User: What is the target, and where does the nanobody sit on it?

Model: It is a bacterial RelE/ParE family toxin from a type II toxin-antitoxin system. The site is mostly helical, mixing hydrophobic and charged side chains. The structures here are computed, and every effect on binding comes from calculation, not experiment.

User: Here is the target: MARVVRRRPQARIDLAEYAIFIARENPDAAEKFLNAAQATFQTLLAMPGMGSLCHFSNPELQGIRRWAIKGFDKYLIFYQPIDDGIEVVRIIHASRDIEKIFEAQE

And the starting nanobody, our first reference, numbered sequentially rather than by an antibody scheme: QVQLQESGGGLVQAGGSLRLSCAASGYTSSIYTTGWYRQAPGKEREFVAAIYFDGGTDYADSVKGRFTISRDNAKNTVYLQMNSLKPEDTAVYYCAAVTVDDLFKMYWGQGTQVTVSS

Computed backbone of the complex, before any changes:
Amino acid sequence: MARVVRRRPQARIDLAEYAIFIARENPDAAEKFLNAAQATFQTLLAMPGMGSLCHFSNPELQGIRRWAIKGFDKYLIFYQPIDDGIEVVRIIHASRDIEKIFEAQE
Amino acid sequence: QVQLQESGGGLVQAGGSLRLSCAASGYTSSIYTTGWYRQAPGKEREFVAAIYFDGGTDYADSVKGRFTISRDNAKNTVYLQMNSLKPEDTAVYYCAAVTVDDLFKMYWGQGTQVTVSS
Repeated sequence: MARVVRRRPQARIDLAEYAIFIARENPDAAEKFLNAAQATFQTLLAMPGMGSLCHFSNPELQGIRRWAIKGFDKYLIFYQPIDDGIEVVRIIHASRDIEKIFEAQE
Repeated sequence: QVQLQESGGGLVQAGGSLRLSCAASGYTSSIYTTGWYRQAPGKEREFVAAIYFDGGTDYADSVKGRFTISRDNAKNTVYLQMNSLKPEDTAVYYCAAVTVDDLFKMYWGQGTQVTVSS
């Protein structure tokens, strides 16, 4: 039975924009970033509970977990387990105000 | 697969203008972001401009106010309008596209030469 990595539209945008940003300095690193993101999604799919649970004030965000992209430890995957896999909600660089970003989704 | 083809480069005098095109073909519905980069002889490849999925744009400081990136989704083409060109803008210009659906990949065109004479 196939398990699924579902990615919200904004998470796909996050990945693409970070790839372009990384390519500013090193085009090879941008490809490594994309490969590492995909590999990390597969790791989370196999073990959905391994990410740290986030404690946001917005009750609609309960159950979101975070985990860093392998080899790119400042780039955090925000995801939640679902019945047949995981749903990736956002990819956010650790330097940003993560709680404010999630609160500003209004 | 996505294929990118740049066009519109050439020789132009300082103060002049050029419009570069980046035509995409193949599985273009998976493209989320397109960017322009350039590489002058003896220098590292550098960022010029990007257009994002939502239509937002970003520019290198050295080209702000002179270059404009735009997109025509019907033609699967991204443009770079380059005005007030300077000799320092001389480079090979490359477009890059990022896909993040099933093919998590960055694609590059082969480049188009822009030469700005003083």

What does Y52F + F104L + K105G do to the strength of the complex?

Model: It is predicted to weaken it greatly. In CDR2, Phe52 loses tyrosine's contact with target Glu17. In CDR3, Phe104 lay against target Arg7, Leu15, Gln38 and Phe41, whereas the smaller leucine reaches only Leu15 and Leu34. Position 105 just grazes the target either way.

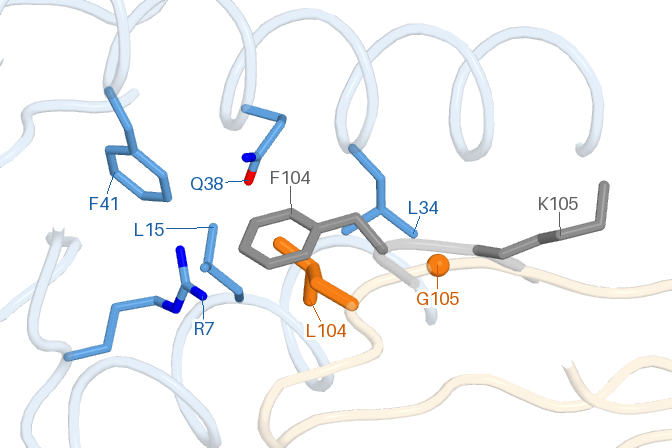
F104L + K105G near target Arg7, Leu15, Leu34, Gln38 and Phe41, with old side chains gray, new ones orange and target residues blue. Throughout, dashed lines are the polar contacts of just the one model drawn; the description keeps to bonds found in a majority of the models.

User: With V98I + F104L + K105G, would the binder hold on more firmly?

Model: Yes, more firmly in the prediction, and this becomes the reference. CDR3's Ile98 keeps valine's contacts with target Ala16, Ala19 and Ile20 but drops Leu34, while Leu104 only brushes Gln38. CDR1's Tyr32 gains target Ile20 and a hydrogen bond to Glu17. Both steps share F104L + K105G, so the difference lies in adding Ile98, keeping Tyr52, or both.

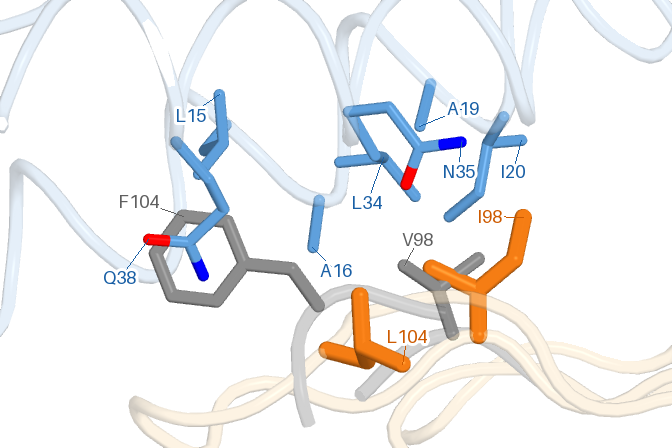
V98I and F104L beside target Leu15, Ala16, Ala19, Ile20, Leu34 and Gln38.

User: I need a binder at least as good as the reference. Does Y32N + M106H clear that bar?

Model: No, it is predicted to fall far short. Tyr32 covered target Ile13, Ala16, Glu17 and Ile20, and CDR3's Met106 met Ala30 and Glu31. Both replacements are more polar, but the variant cannot be placed reliably, so its contacts are unknown.

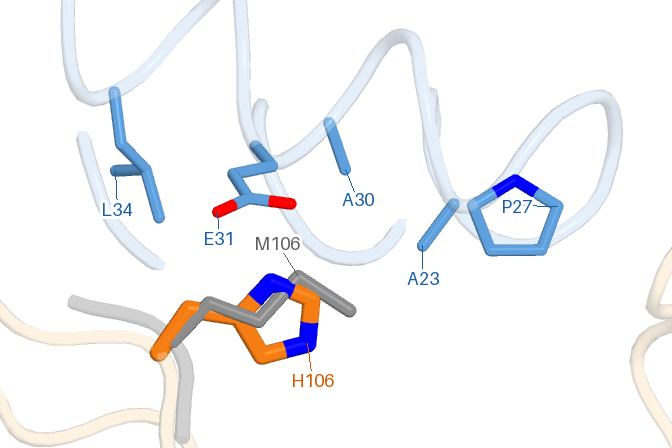
M106H near target Ala23, Pro27, Ala30, Glu31 and Leu34.

User: Is the interaction likely to be reinforced by V100D + D102Y?

Model: No, likely undermined, and badly. In CDR3, Asp100 adds a salt bridge to target Arg12, but neutral Tyr102 gives up aspartate's bridges to Arg7 and Arg12 and its backbone hydrogen bond to Gln38. The binder's Tyr32 also loses target Glu17 and Ile20.

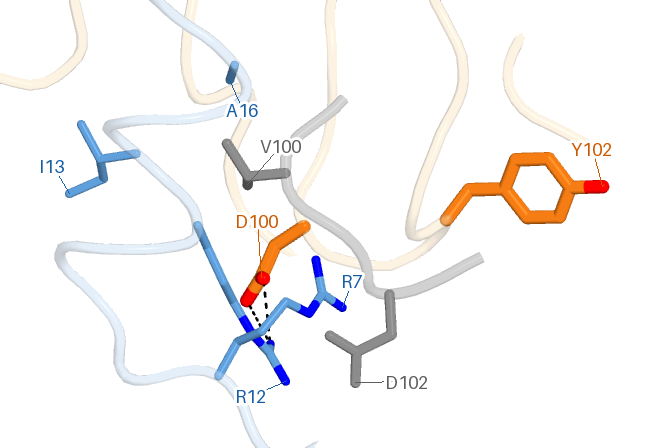
V100D + D102Y near target Arg7, Arg12, Ile13 and Ala16.

User: Does T33L + D58E + M106K damage the interface?

Model: Yes, predicted binding suffers heavily. CDR1's Thr33 touched target Ile20, CDR2's Asp58 paired with Arg24, and Met106 lay against Ala30 and Glu31. No trustworthy arrangement emerges for the variant, so the cause stays open.

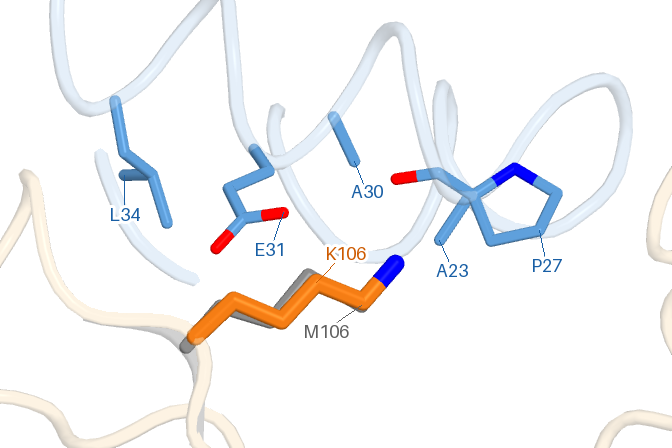
M106K, laid onto the earlier design's pose, near target Ala23, Pro27, Ala30, Glu31 and Leu34.

User: If the binder carried Y32F + D102N + L104V, would binding get stronger?

Model: No, it is expected to weaken. Phe32 lacks the hydroxyl and loses target Glu17 and Ile20, while uncharged Asn102 loses both arginine bridges. Val104 gains contact with target Leu34, and the binder shifts position. Removing those polar links plausibly outweighs the new packing.

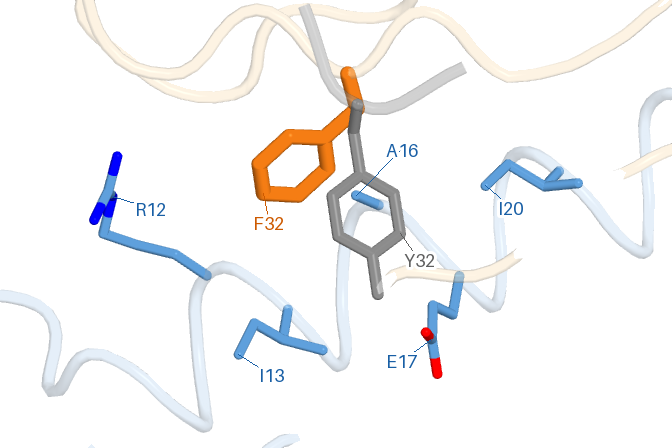
Y32F beside target Arg12, Ile13, Ala16, Glu17 and Ile20.

User: What does D102K + L104F + G105L do to the complex?

Model: It weakens it sharply in the model. Lys102 trades the salt bridges for a backbone hydrogen bond to target Arg7, and its positive charge probably suits the arginines poorly. Phe104 gains contact with target Arg12, Leu15 and Leu34, while Leu105 stays peripheral.

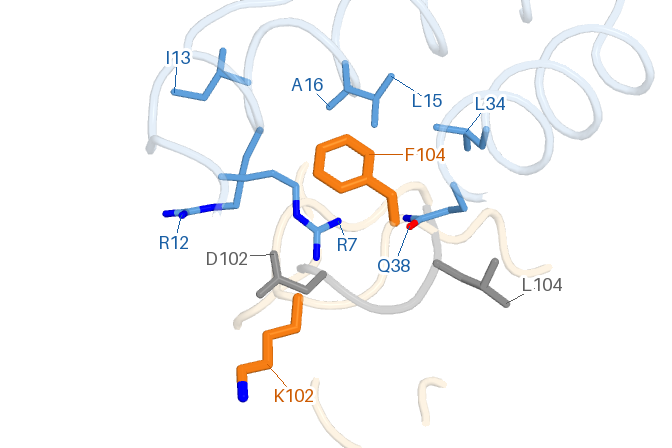
D102K and L104F near target Arg7, Arg12, Leu15, Leu34 and Gln38.

User: Would D58E + M106F give a firmer hold?

Model: No, a looser one is predicted. Glu58 keeps the bridge to target Arg24, and Phe106 adds Ala23 and Leu34 to methionine's contacts. However, the binder's Tyr59 loses its backbone hydrogen bond to Arg24, perhaps because the longer glutamate alters the local geometry.

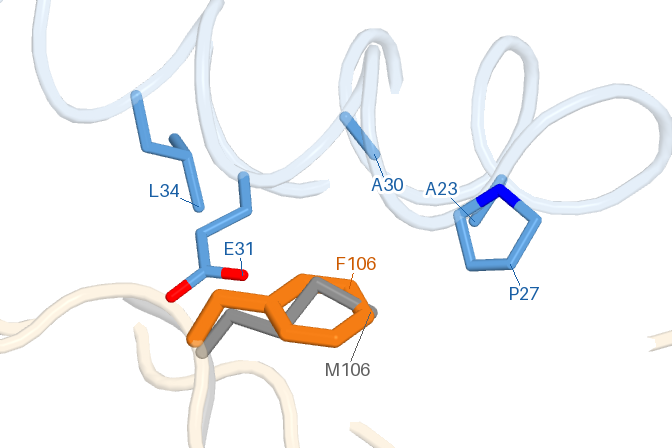
M106F beside target Ala23, Pro27, Ala30, Glu31 and Leu34.

User: Does V100D + D102Y + L103Q at least match the reference?

Model: No, the prediction puts it far below. Asp100 now bridges both target Arg7 and Arg12, yet Tyr102 and Gln103 make no lasting contact, and Tyr32 again loses target Glu17 and Ile20. Apparently, moving the acid to position 100 does not replace Asp102.

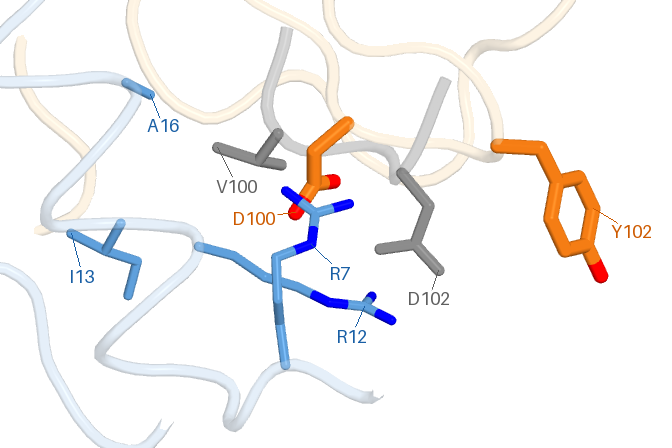
V100D + D102Y with target Arg7, Arg12, Ile13 and Ala16.

User: Is Y32H + D58Q likely to reinforce the interaction?

Model: No, it likely undermines it severely. The smaller His32 retains only target Ala16. Neutral Gln58 turns the Arg24 salt bridge into a hydrogen bond, and the binder's Tyr59 loses its backbone bond there. Either substitution could be responsible.

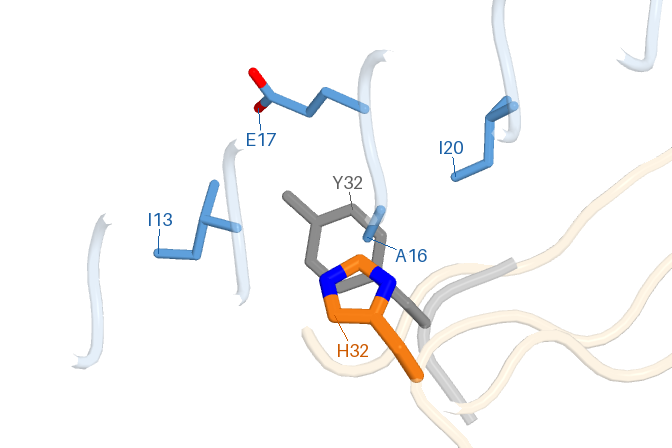
Y32H near target Ile13, Ala16, Glu17 and Ile20.

User: Does Y32L + D58Y + L103Y harm the interface?

Model: Yes, binding likely suffers. Leu32 touches target Arg12 and Ala16 but cannot hydrogen-bond to Glu17 through its side chain. Tyr58 rests against target Arg24 with no charge to pair, and Tyr103 loses leucine's faint touch on Gln38.

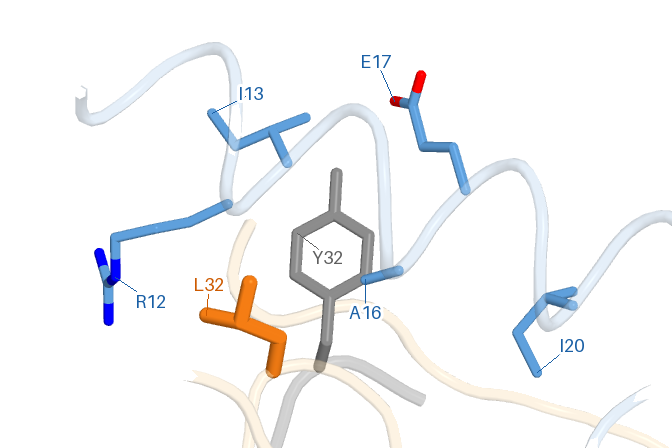
Y32L beside target Arg12, Ile13, Ala16, Glu17 and Ile20.

User: Would binding get stronger with T33A + V100T?

Model: Yes, it is predicted to, making this the new reference. Ala33 still meets target Ile20, so a methyl group seems sufficient. Thr100, similar in shape to valine, keeps its contact with target Arg12 and adds a backbone hydrogen bond to it. That may explain the gain, though neither substitution appears alone.

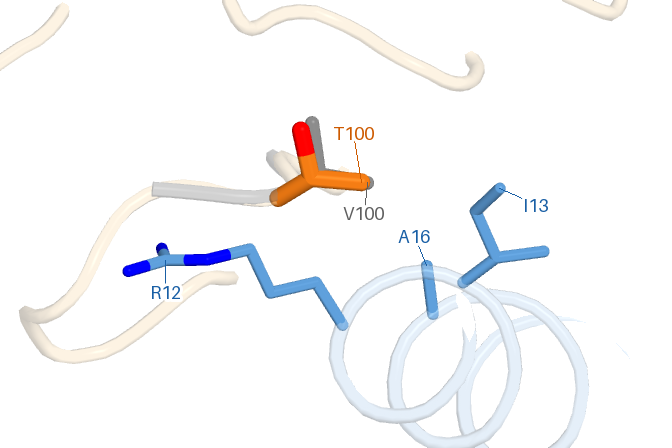
V100T beside target Arg12, Ile13 and Ala16.

User: How does D58E + D102P + L103M affect the complex's strength?

Model: The computed complex is much weaker. Pro102, with neither charge nor backbone NH, loses both bridges and the backbone bond to target Arg7. Met103 makes no lasting contact. Glu58 still pairs with target Arg24, but the backbone bonds from the binder's Tyr59 and Thr100 disappear.

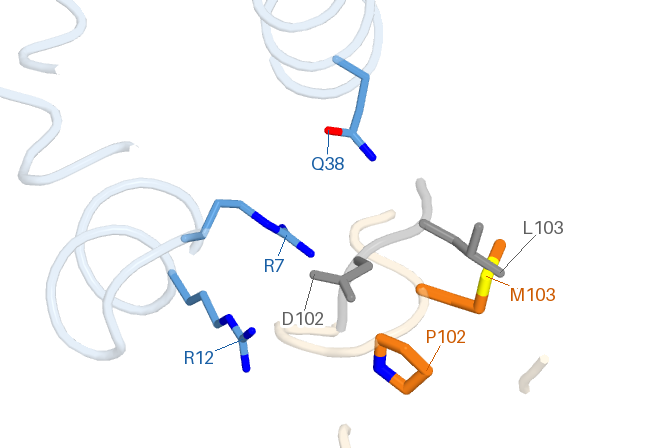
D102P + L103M near target Arg7, Arg12 and Gln38.

User: Would the binder grip more firmly with Y32V + D58E?

Model: No, far less firmly, by prediction. The short Val32 touches target Arg12, Ile13 and Ala16 but misses Glu17 and Ile20, and the binder shifts. Glu58 preserves its bridge, while Tyr59 again loses its bond to target Arg24.

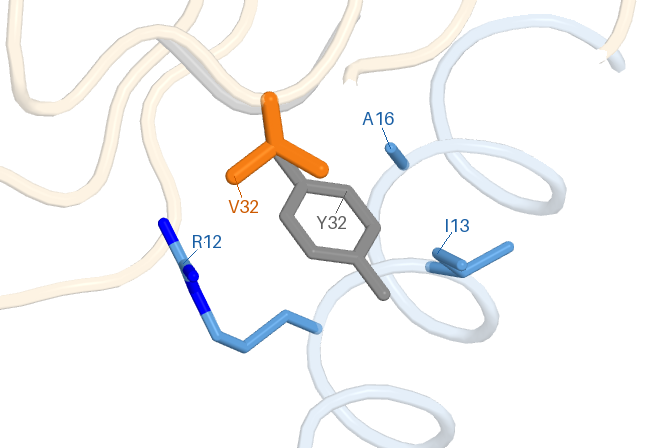
Y32V near target Arg12, Ile13 and Ala16, with the old binder laid onto the new pose.

User: Does Y52F + Y59F + G105L meet the bar set by the reference?

Model: Yes, it is predicted to surpass it, and is carried forward. Phe52 keeps tyrosine's contact with target Ile20, CDR2's Phe59 keeps the backbone bond to Arg24, and Leu105 merely skims Leu34. Nearby, Leu104 settles against target Gln38 and Met106 trades Ala30 for Ala23. These small changes do not clearly explain the gain.

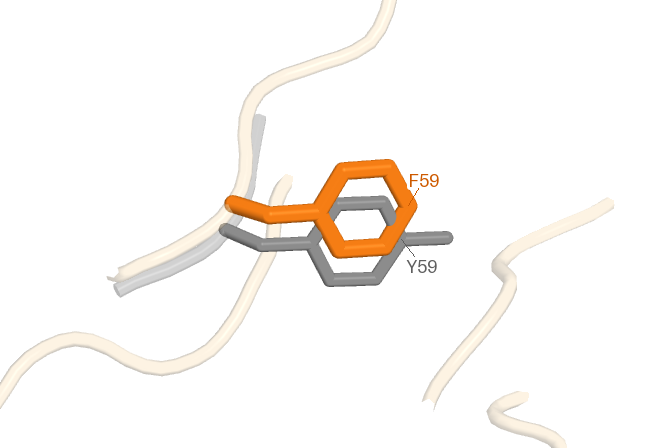
Y59F, with no target residue close enough to be drawn.

User: Is F52H + T100A likely to reinforce the interaction?

Model: No, it likely undermines it greatly. His52 exchanges hydrophobic contact with target Ile20 for a hydrogen bond to Glu17. Ala100 still touches target Arg12 but loses the backbone bond, as does Asp101 with Arg7. The new polar contact apparently cannot compensate.

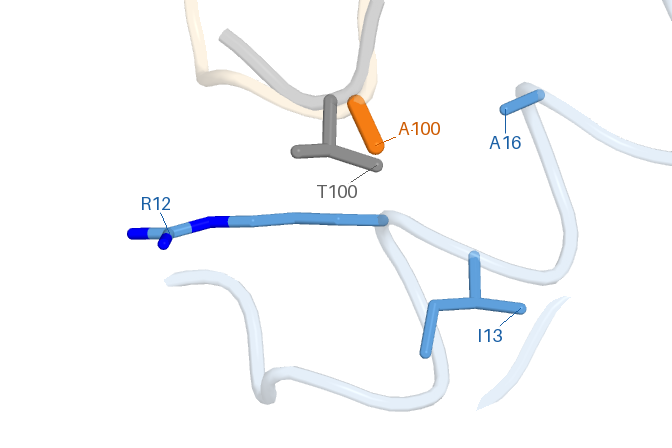
T100A near target Arg12, Ile13 and Ala16.

User: Which design comes out best overall?

Model: The one carrying T33A + Y52F + Y59F + V98I + V100T + F104L + K105L relative to the start. Its predicted binding is far better, with a confidently modelled interface: QVQLQESGGGLVQAGGSLRLSCAASGYTSSIYATGWYRQAPGKEREFVAAIFFDGGTDFADSVKGRFTISRDNAKNTVYLQMNSLKPEDTAVYYCAAITTDDLLLMYWGQGTQVTVSS

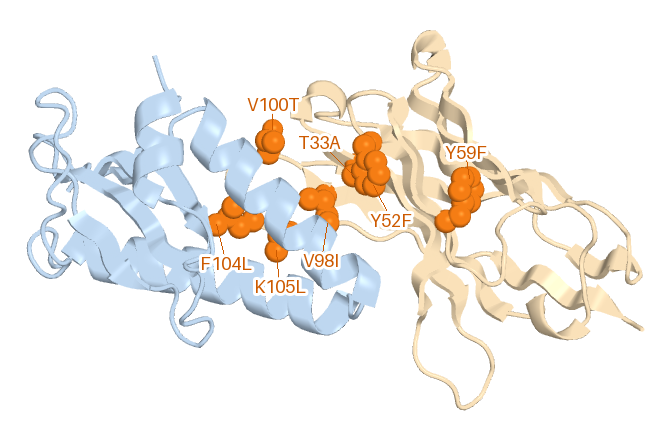
The whole final complex, target pale blue and binder pale orange, with side chains that differ from the start as orange spheres.

User: So what does this target want from a binder?

Model: The predictions favor aspartates facing its arginines: binder Asp102 at Arg7 and Arg12, and Asp58 at Arg24, supported by backbone hydrogen bonds from positions 59, 100 and 101. They favor binder Tyr32, whose ring covers the target helix while its hydroxyl reaches Glu17.

The target's Ala16, Ala19 and Ile20 patch suits the binder's hydrophobic Ala33, Phe52 and Ile98. Binder Leu104 covers target Leu15, Gln38 and Phe41, while Tyr37, Met106 and Trp108 cover the stretch from Ala23 to Glu31.

Avoid removing the charge at binder position 102, replacing Tyr32 or Met106, or changing Asp58, even to glutamate. Every such variant is predicted to bind worse, although each carries other substitutions that may share the blame.